Picture the surface first: a patch of helices on the Hemerythrin domain-containing protein from Rhodosalinus sediminis, crowded with arginines, dotted with a few acids, and threaded with greasy side chains. The binder that has to cover it is a small helical protein of 81 residues.

Target sequence: MTSHARDPRRGDCRSPTPPRLLSDPLGVLHEDHLRERHVCAILDRLAAGETVARRDLDQAAGFLGTELALHIADEEADLFPLLRRRCAPEDEIAPVLVRLEADHLHAGVDTPGIVAAVRAGPDRLDATGREGLRRYANHARRHLILENAIVLPFARLRLAPGDLETLGGRMMRRRGIMAPTVARDAGDAADSGPETWE

Starting binder sequence: SKEEKRKKLIEELRKLLGKNFPDELEELVDLFESADDDDDEVKEEIKEQLKFIVDKIGNEELKKLVEESDDVKKFFDDLFK

A model of the two together, with the target as the first chain:
């Protein structure tokens, strides 16, 4: 276990991302990735036939069923467009983002079935269902590796402080959390998003 | 020296990637090693992912340091065998 796993600022699949991290939007995204990895560990335990507490199954199903969609929206509606605007041509970020968007679509097809299996619990799984959980978790892990190794580092390198403020404000609004300065001063164009102000 | 260049590379990678880079490579190696021996599609996908990561974070200086560091070079060479 690394010192990173004992950081009090980090979450797990049982807890929503701490609100204090919303001042660091890339940190929120990284925390969501850690939470998804915890969910993948729960899926592995189910696939191995281990007993998993009902509370952990419910929290994992809750993450996959609702919070994952917020995370994907943060990336596809806000972060990825900013990266397309800010990355240099030699970064070749567009093919990476296309692959990640395809991963999101493929996972979206499978996720409802995974949620149902998690909610039903281990007694309802046969060998095919257990293998499905394992494949889903490993696909998610490969996806998260690209986000952590490529996307977040380029975001830290290329996005300006104003871009990060915009990203954080959009993420807060998506969650119903008001940003006092940004919310009072901005004429909000809810349908078009910040990068399409024209 | 070679060791000084390797340490400098590691420091630059930490600045760009934070704590994610070593963990992600190690995890991807774990996924490769845990894949079924006859699952050629998953193993090839993982090799392509490693290549993506190296190509996106690599520049000519990074590539030289990887080639000059025996530990790092052996790690990558072993992954592509």
């Amino acid at each position: 276990m690394t010192s990173h796993a004992r950081d009090p600022r980090r979450g797990d699949c049982r807890s929503p991302t701490p609100p204090r991290l919303l001042s660091d939007p890339l940190g929120v995204l990284h925390e969501d990735h850690l939470r998804e990895r915890h969910v993948c560990a729960i899926l592995d335990r189910l696939a191995a036939g281990e007993t998993v507490a009902r509370r952990d199954l419910d929290q994992a199903a809750g993450f996959l069923g609702t919070e994952l969609a917020l995370h994907i929206a943060d990336e596809e509606a806000d972060l990825f467009p900013l990266l397309r605007r800010r990355c240099a041509p030699e970064d070749e970020i567009a093919p990476v983002l296309v692959r990640l968007e395809a991963d999101h679509l493929h996972a979206g097809v499978d996720t409802p079935g995974i949620v149902a299996a998690v909610r039903a619990g281990p007694d309802r799984l046969d060998a095919t269902g257990r293998e499905g959980l394992r494949r889903y978790a490993n696909h998610a892990r490969r996806h998260l590796i690209l986000e952590n190794a490529i996307v977040l580092p380029f975001a830290r390198l290329r996005l300006a402080p104003g871009d990060l403020e915009t990203l954080g404000g959009r993420m807060m609004r998506r969650r119903g959390i008001m940003a006092p300065t940004v919310a009072r001063d901005a004429g909000d164009a809810a349908d078009s998003g910040p990068e399409t102000w024209e | 020296s070679k060791e000084e260049k390797r340490k400098k590379l590691i420091e630059e990678l930490r600045k760009l990637l934070g704590k994610n880079f070593p963990d992600e490579l190690e995890e991807l190696v774990d996924l490769f090693e845990s894949a079924d021996d006859d699952d050629d599609e998953v193993k090839e996908e993982i090799k392509e992912q490693l290549k993506f990561i190296v190509d996106k974070i690599g520049n000519e200086e990074l590539k030289k340091l990887v080639e000059e560091s025996d530990d790092v070079k052996k790690f990558f060479d072993d992954l592509f065998k």

On the target, the positive charge comes from Arg37, Arg99, Arg134, Arg135, Arg141, Arg142 and Arg158. Glu90, Asp91 and Glu131 supply the negative charge. Between them lie Val96, Ile145, Leu146, Ala149, Ile150, Pro153, Phe154 and Leu157, all nonpolar. Everything here, poses and rankings alike, comes out of computation; nobody has measured this binding.

The starting binder is the first current lead. Its predicted placement on the target is too uncertain to assign contacts, so we begin with side-chain chemistry alone.

## Trial 1: phenylalanine 52 to valine

Binder residue 52 sits in helix 2. The mutation swaps a large aromatic ring for a small branched side chain, and we cannot say what the ring touches.

The variant ranks worse, so Phe52 stays. The new pose is no clearer. Valine offers less nonpolar surface to bury, which may be the cost.

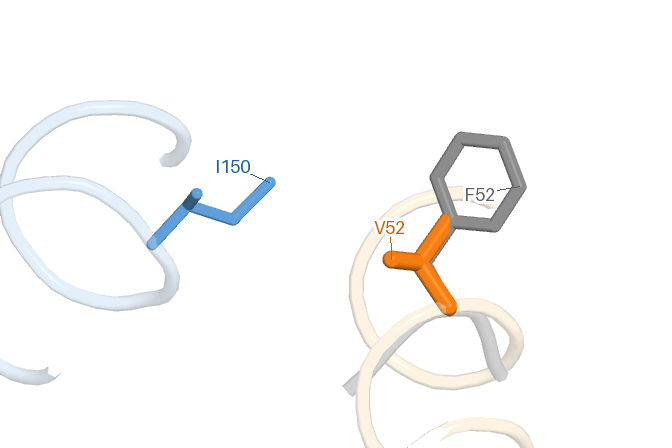
Phenylalanine 52 to valine near target Ile150, with the old side chain in gray, the new one in orange and the target in blue. Dashes in these pictures mark polar contacts in a single prediction; the text counts only contacts that most of the models share.

## Trial 2: isoleucine 53 to valine

Next door in helix 2, this mutation trims a single carbon from a nonpolar side chain. Ile53 has no dependable contacts to list either.

The change is expected to reduce affinity, and the current lead is kept. With no reliable pose for valine, the lost bulk is only a plausible reason.

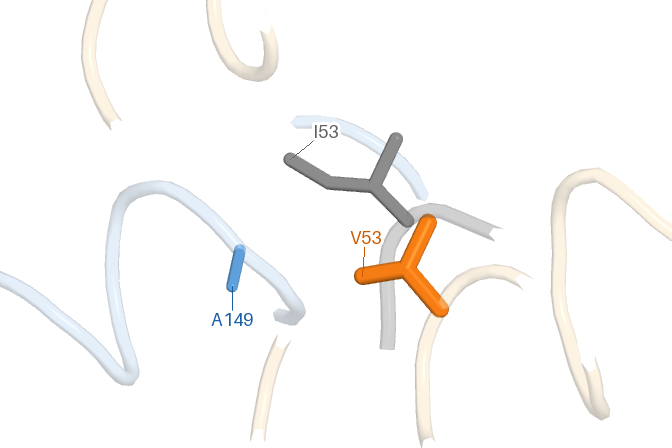
Isoleucine 53 to valine, shown with target Ala149.

## Trial 3: leucine 31 to arginine

We move to helix 1 of the binder, where a greasy leucine becomes a long, positively charged arginine. The leucine's partners are still unresolved.

This one scores below the current lead, which does not change. The arginine has no trustworthy placement, but adding positive charge against a surface so rich in arginine could well be unfavorable.

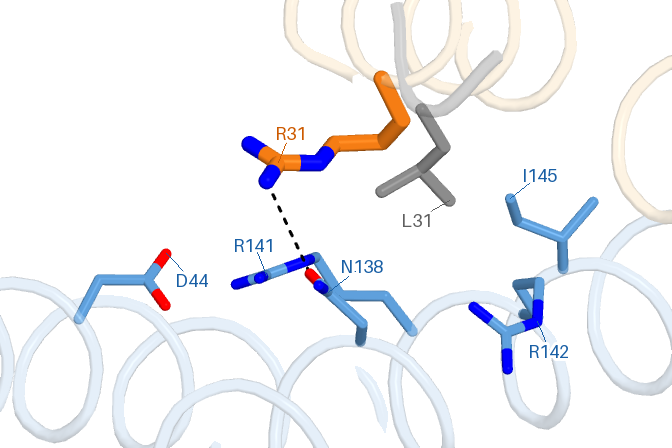
Leucine 31 to arginine, with target Asp44, Asn138, Arg141, Arg142 and Ile145.

## Trial 4: isoleucine 57 to leucine

Near the end of helix 2, one nonpolar side chain replaces another of the same size and different branching. No contact can be assigned to Ile57.

The mutation is predicted to be tolerated: it ranks about level with the current lead, and isoleucine is retained. The pose remains unclear, though such similar side chains might be expected to behave alike.

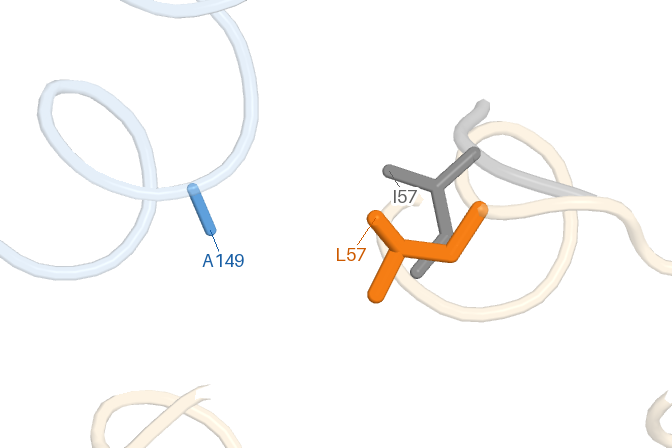
Isoleucine 57 to leucine, shown with target Ala149.

## Trial 5: glutamate 24 to leucine, leucine 31 to aspartate, isoleucine 46 to tyrosine

Three mutations arrive together. In helix 1, residue 24 loses its negative charge and residue 31 gains one; in helix 2, residue 46 gains an aromatic ring. None of the three original residues has a settled contact.

The triple variant is a poorer predicted binder, and the current lead carries on without it. No new contacts can be read, and nothing here separates the three effects.

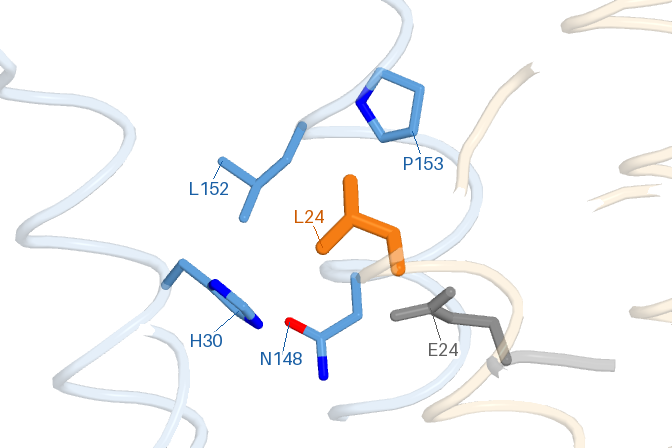
Glutamate 24 to leucine, with target His30, Asn148, Leu152 and Pro153.

## Trial 6: leucine 17 to methionine, leucine 31 to tyrosine, glutamine 49 to valine

Another trio. Two leucines in helix 1 become methionine and tyrosine, while a polar glutamine in helix 2 becomes a nonpolar valine. Their starting contacts are undefined.

Together they rank worse, and all three are dropped. The pose stays uncertain, so we cannot tell which mutation hurts, or whether one of them helps.

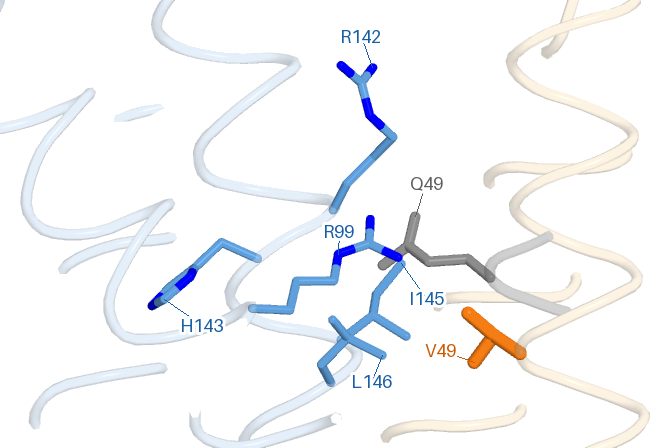
Glutamine 49 to valine, with target Arg99, Arg142, His143, Ile145 and Leu146.

## Trial 7: glutamine 49 to phenylalanine

Residue 49 comes up by itself, now trading its polar amide for a bulky aromatic ring. What the glutamine does at the interface is still open.

The mutation is predicted to be damaging, and Gln49 remains. No clear contacts appear for the phenylalanine; its size may simply be hard to accommodate.

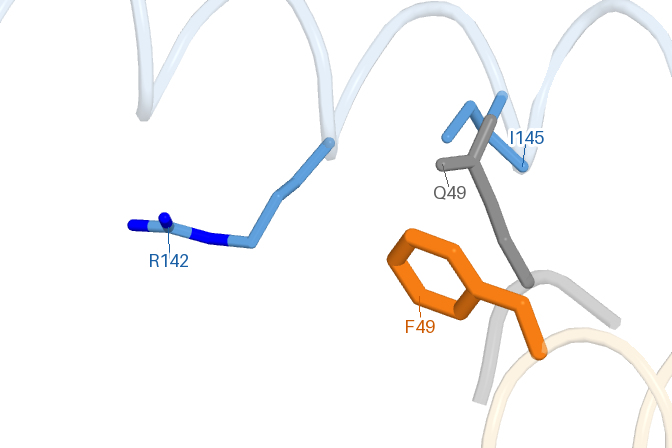
Glutamine 49 to phenylalanine, with target Arg142 and Ile145.

## Trial 8: phenylalanine 52 to methionine

Back to residue 52 in helix 2. This time the aromatic ring gives way to a long, flexible, nonpolar chain. The ring's own contacts remain unknown.

The variant ranks better and becomes the current lead. Met52 now shows light contact with target Val96 and Ile150. A flexible side chain may adapt to those nonpolar neighbors more easily than a rigid ring, while keeping more reach than valine.

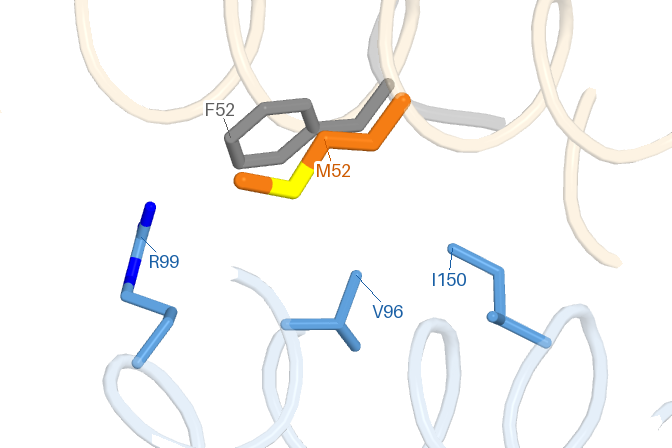
Phenylalanine 52 to methionine, with target Val96, Arg99 and Ile150.

## Trial 9: glutamate 45 to aspartate

With a pose to read, we can look at binder Glu45 in helix 2. It forms salt bridges with target Arg99 and Arg142 and rests against Arg99, but it also lies near Asp103, another negative charge. Aspartate keeps the charge on a shorter side chain.

The mutation is predicted to be advantageous, and Asp45 joins the current lead. Both salt bridges persist, while the packing on Arg99 and the closeness to Asp103 disappear. Relief from that like charge is a reasonable explanation.

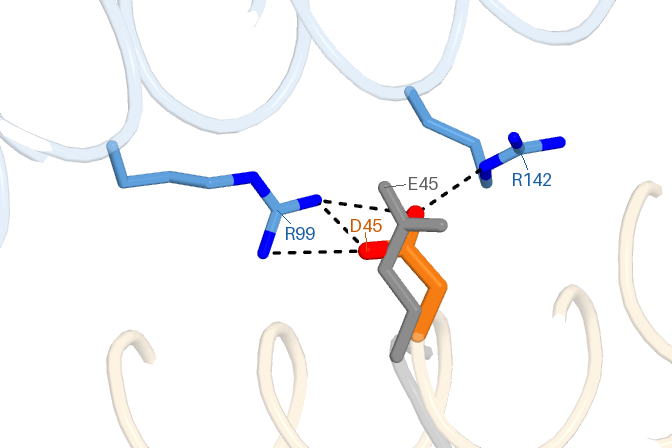
Glutamate 45 to aspartate, with target Arg99 and Arg142.

## Trial 10: glutamate 27 to tyrosine, leucine 31 to isoleucine, valine 42 to threonine

In the current lead, helix 1 residue Glu27 forms a salt bridge with target Arg37 and packs against Ile145. Leu31 lies against Arg141, and Val42 in helix 2 lightly meets Arg142. All three change at once.

The combination scores below the current lead and is set aside. None of the replacements has a dependable contact. Losing the negative charge at 27 may matter on this arginine-rich surface, but the trial cannot isolate it.

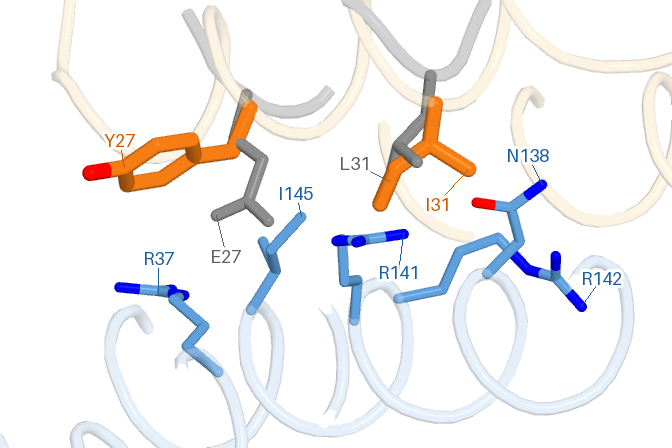
Glutamate 27 to tyrosine and leucine 31 to isoleucine, with target Arg37, Asn138, Arg141, Arg142 and Ile145.

## Trial 11: glutamine 49 to valine

This mutation was seen earlier in a trio; here it is alone, on the current lead. Gln49 packs against target Arg99, Arg142 and Leu146.

The variant is a better predicted binder, and Val49 is carried forward. It keeps only Leu146, a nonpolar partner that plausibly suits valine better than a polar amide. Elsewhere, binder Glu12 reaches Leu157, Leu13 reaches Phe154, and Glu24 gains a salt bridge with Arg37, while Ile53 gives up Leu146.

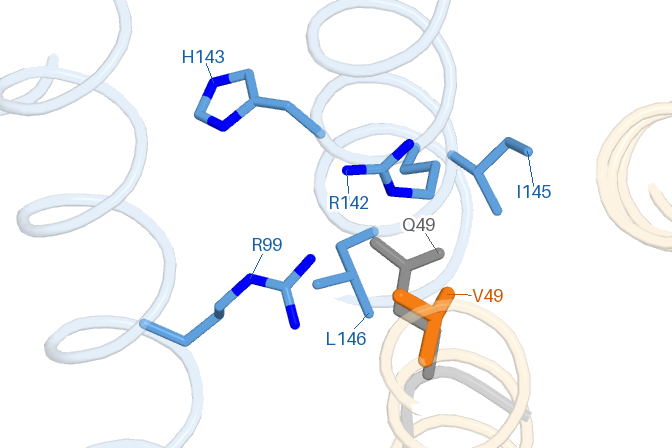
Glutamine 49 to valine on the updated binder, with target Arg99, Arg142, His143, Ile145 and Leu146.

## Trial 12: lysine 56 to phenylalanine

Lys56, in helix 2, uses its side chain to hydrogen-bond to the backbone of target Glu92, and it also packs on Ile150 and Phe154. The mutation exchanges charge for an aromatic ring.

It ranks worse, so lysine stays for now. Phe56 still packs on Ile150 and Phe154 and adds Pro153, but the hydrogen bond is gone and Met52 loses Val96. Those losses may outweigh the extra nonpolar contact.

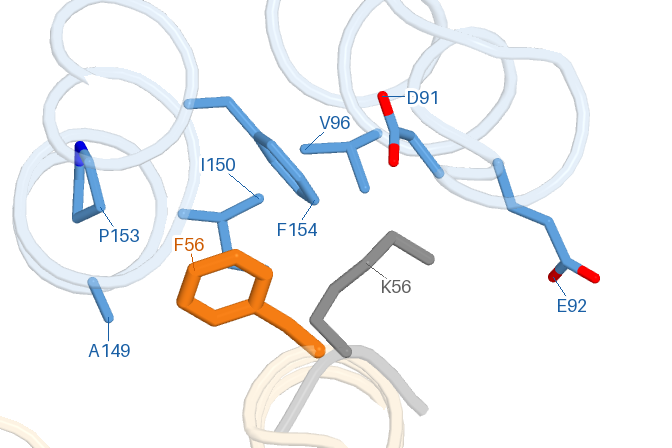
Lysine 56 to phenylalanine, with target Asp91, Glu92, Val96, Ala149, Ile150, Pro153 and Phe154.

## Trial 13: valine 49 to alanine

Val49 rests on target Leu146. Alanine stays nonpolar but is much smaller.

The variant ranks far worse, and valine is kept. Ala49 has no reliable contact at all, which fits the idea that its short side chain leaves too little to pack.

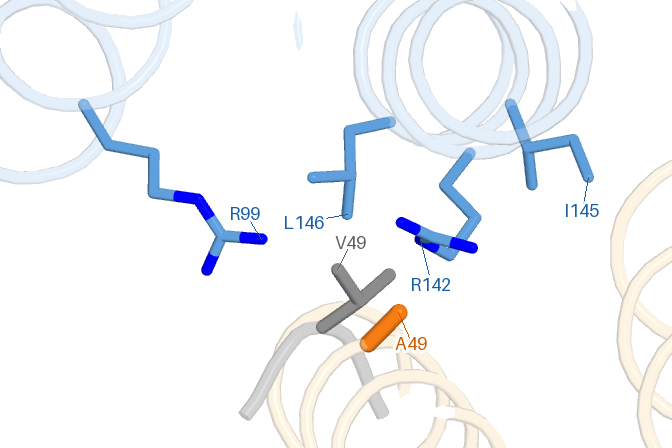
Valine 49 to alanine, with target Arg99, Arg142, Ile145 and Leu146.

## Trial 14: lysine 56 to phenylalanine, phenylalanine 76 to histidine, aspartate 78 to lysine

The residue 56 mutation returns with two companions in helix 4. Lys56 has the contacts we have just met; Phe76 and Asp78 have no lasting contact with the target.

The set is expected to enhance affinity, and all three mutations enter the current lead. Phe56 packs on Ile150 and Phe154, again without the hydrogen bond, while His76 and Lys78 stay clear of the target. Since Phe56 alone ranked worse, the gain belongs to the combination, and the contacts do not explain it.

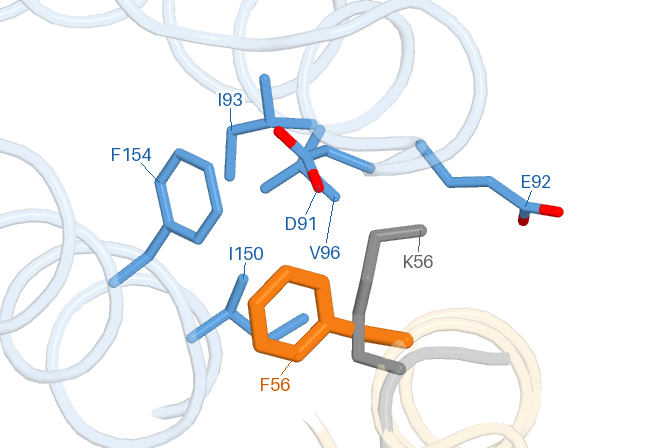
Lysine 56 to phenylalanine in the triple variant, with target Asp91, Glu92, Ile93, Val96, Ile150 and Phe154.

## Trial 15: serine 34 to glutamine

Ser34, toward the end of helix 1, lightly meets target Arg134 and Asn138. Glutamine is also polar, but longer.

The mutation is expected to reduce affinity, and serine remains. Gln34 keeps a slight touch on Asn138 and loses Arg134. The extra length evidently brings no new contact, though so small a shift explains little.

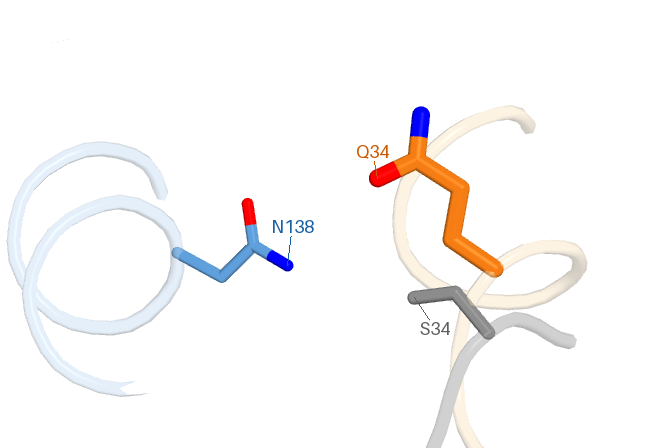
Serine 34 to glutamine, with target Asn138.

## Trial 16: leucine 28 to tyrosine

Leu28, in helix 1, packs on target Ile145. Tyrosine brings a larger ring and a polar hydroxyl.

The variant scores far below the current lead, which keeps its leucine. Tyr28 still packs on Ile145, but its neighbors suffer: Glu24 loses its salt bridge with Arg37 and its packing on Ile145, and Glu27 loses its salt bridge with Arg141. New packing by Glu27 on Arg37 and by Ile53 on Ile145 does not rescue the ranking. The added bulk may be what disturbs these charged pairs.

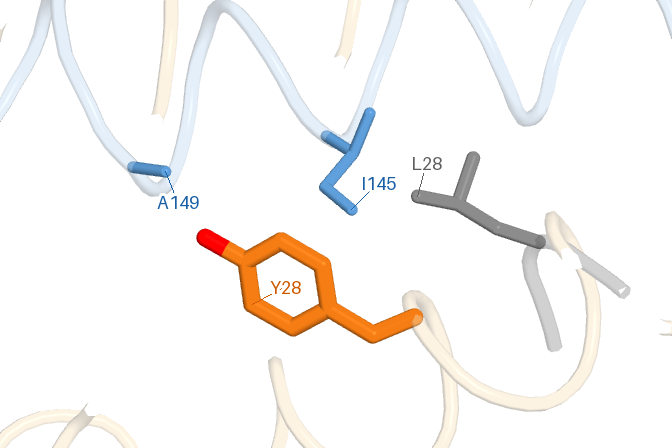
Leucine 28 to tyrosine, with target Ile145 and Ala149.

## Trial 17: aspartate 37 to glutamate

Asp37 lies in the loop after helix 1, without a stable target contact. Glutamate preserves its charge and adds length.

This is a poorer predicted binder, and aspartate stays. Glu37 makes no stable contact either. Glu27's salt bridge with Arg141 disappears, but how a loop mutation would cause that is unclear.

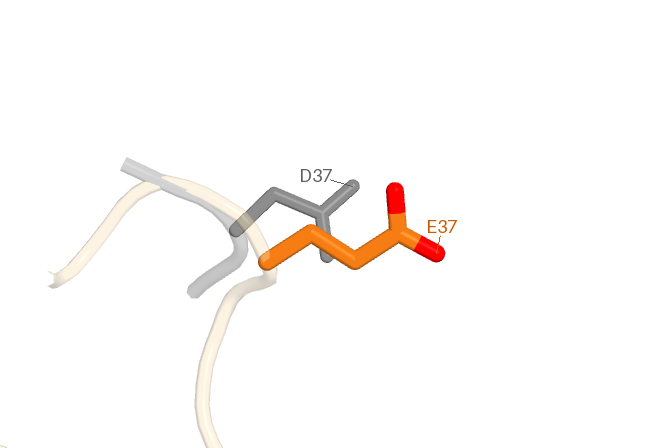
Aspartate 37 to glutamate in the binder loop, with no target residue close enough to draw.

## Trial 18: arginine 6 to tyrosine

Near the start of helix 1, the side chain of Arg6 hydrogen-bonds to the backbone of target Glu90 and packs against that residue. Tyrosine removes the positive charge.

The mutation ranks worse, and arginine is retained. Tyr6 finds no stable partner, the whole pose shifts, and Leu17 loses Ala149. Losing a positive charge beside an acidic residue is a likely part of the cost.

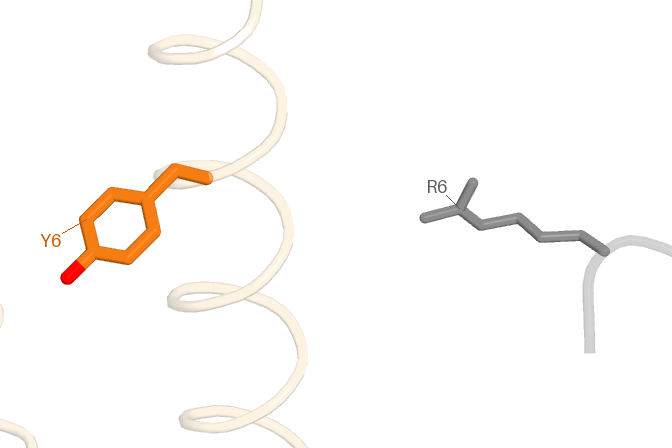
Arginine 6 to tyrosine, with no target residue close enough to draw.

## The best design

The overall best is the lead established in trial 14. It ranks far better than the starting binder, and its predicted interface is confident.

Final binder sequence: SKEEKRKKLIEELRKLLGKNFPDELEELVDLFESADDDDDEVKEDIKEVLKMIVDFIGNEELKKLVEESDDVKKFHDKLFK

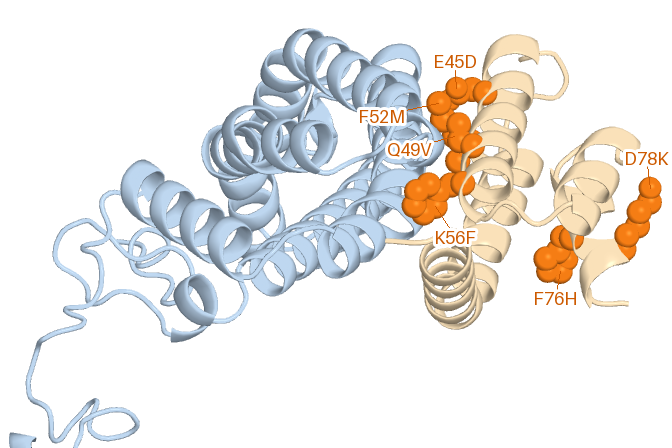
The whole final complex, with the target in pale blue, the binder in pale orange, and the side chains that differ from the start as orange spheres.

## What this target wants from a binder

The predictions favor a nonpolar core flanked by negative charge. In helix 1, Leu9, Leu13 and Leu16 cover target Pro153, Phe154 and Leu157, while Leu17 meets Ala149. Leu28 sits on Ile145, and tyrosine there is predicted to be very costly. Leucine also looks best at 31: arginine alone ranks worse, as do the sets containing aspartate, tyrosine or isoleucine, though those sets leave the blame shared.

In helix 2, size matters. Position 49 favors valine over glutamine and alanine, and phenylalanine also fails on the starting binder. Position 52 favors methionine over phenylalanine, with valine poorer still, and position 53 favors isoleucine over valine. Phenylalanine at 56 is favored only alongside the helix 4 mutations.

For the target's arginines, keep acids at 24, 27, 39 and 45, with aspartate preferred to glutamate at 45. The evidence at 24 and 27 comes from combined mutations, and 39 is untested. Keep Arg6 beside Glu90. Avoid adding positive charge at 31, oversized rings at 28, and undersized side chains at 49.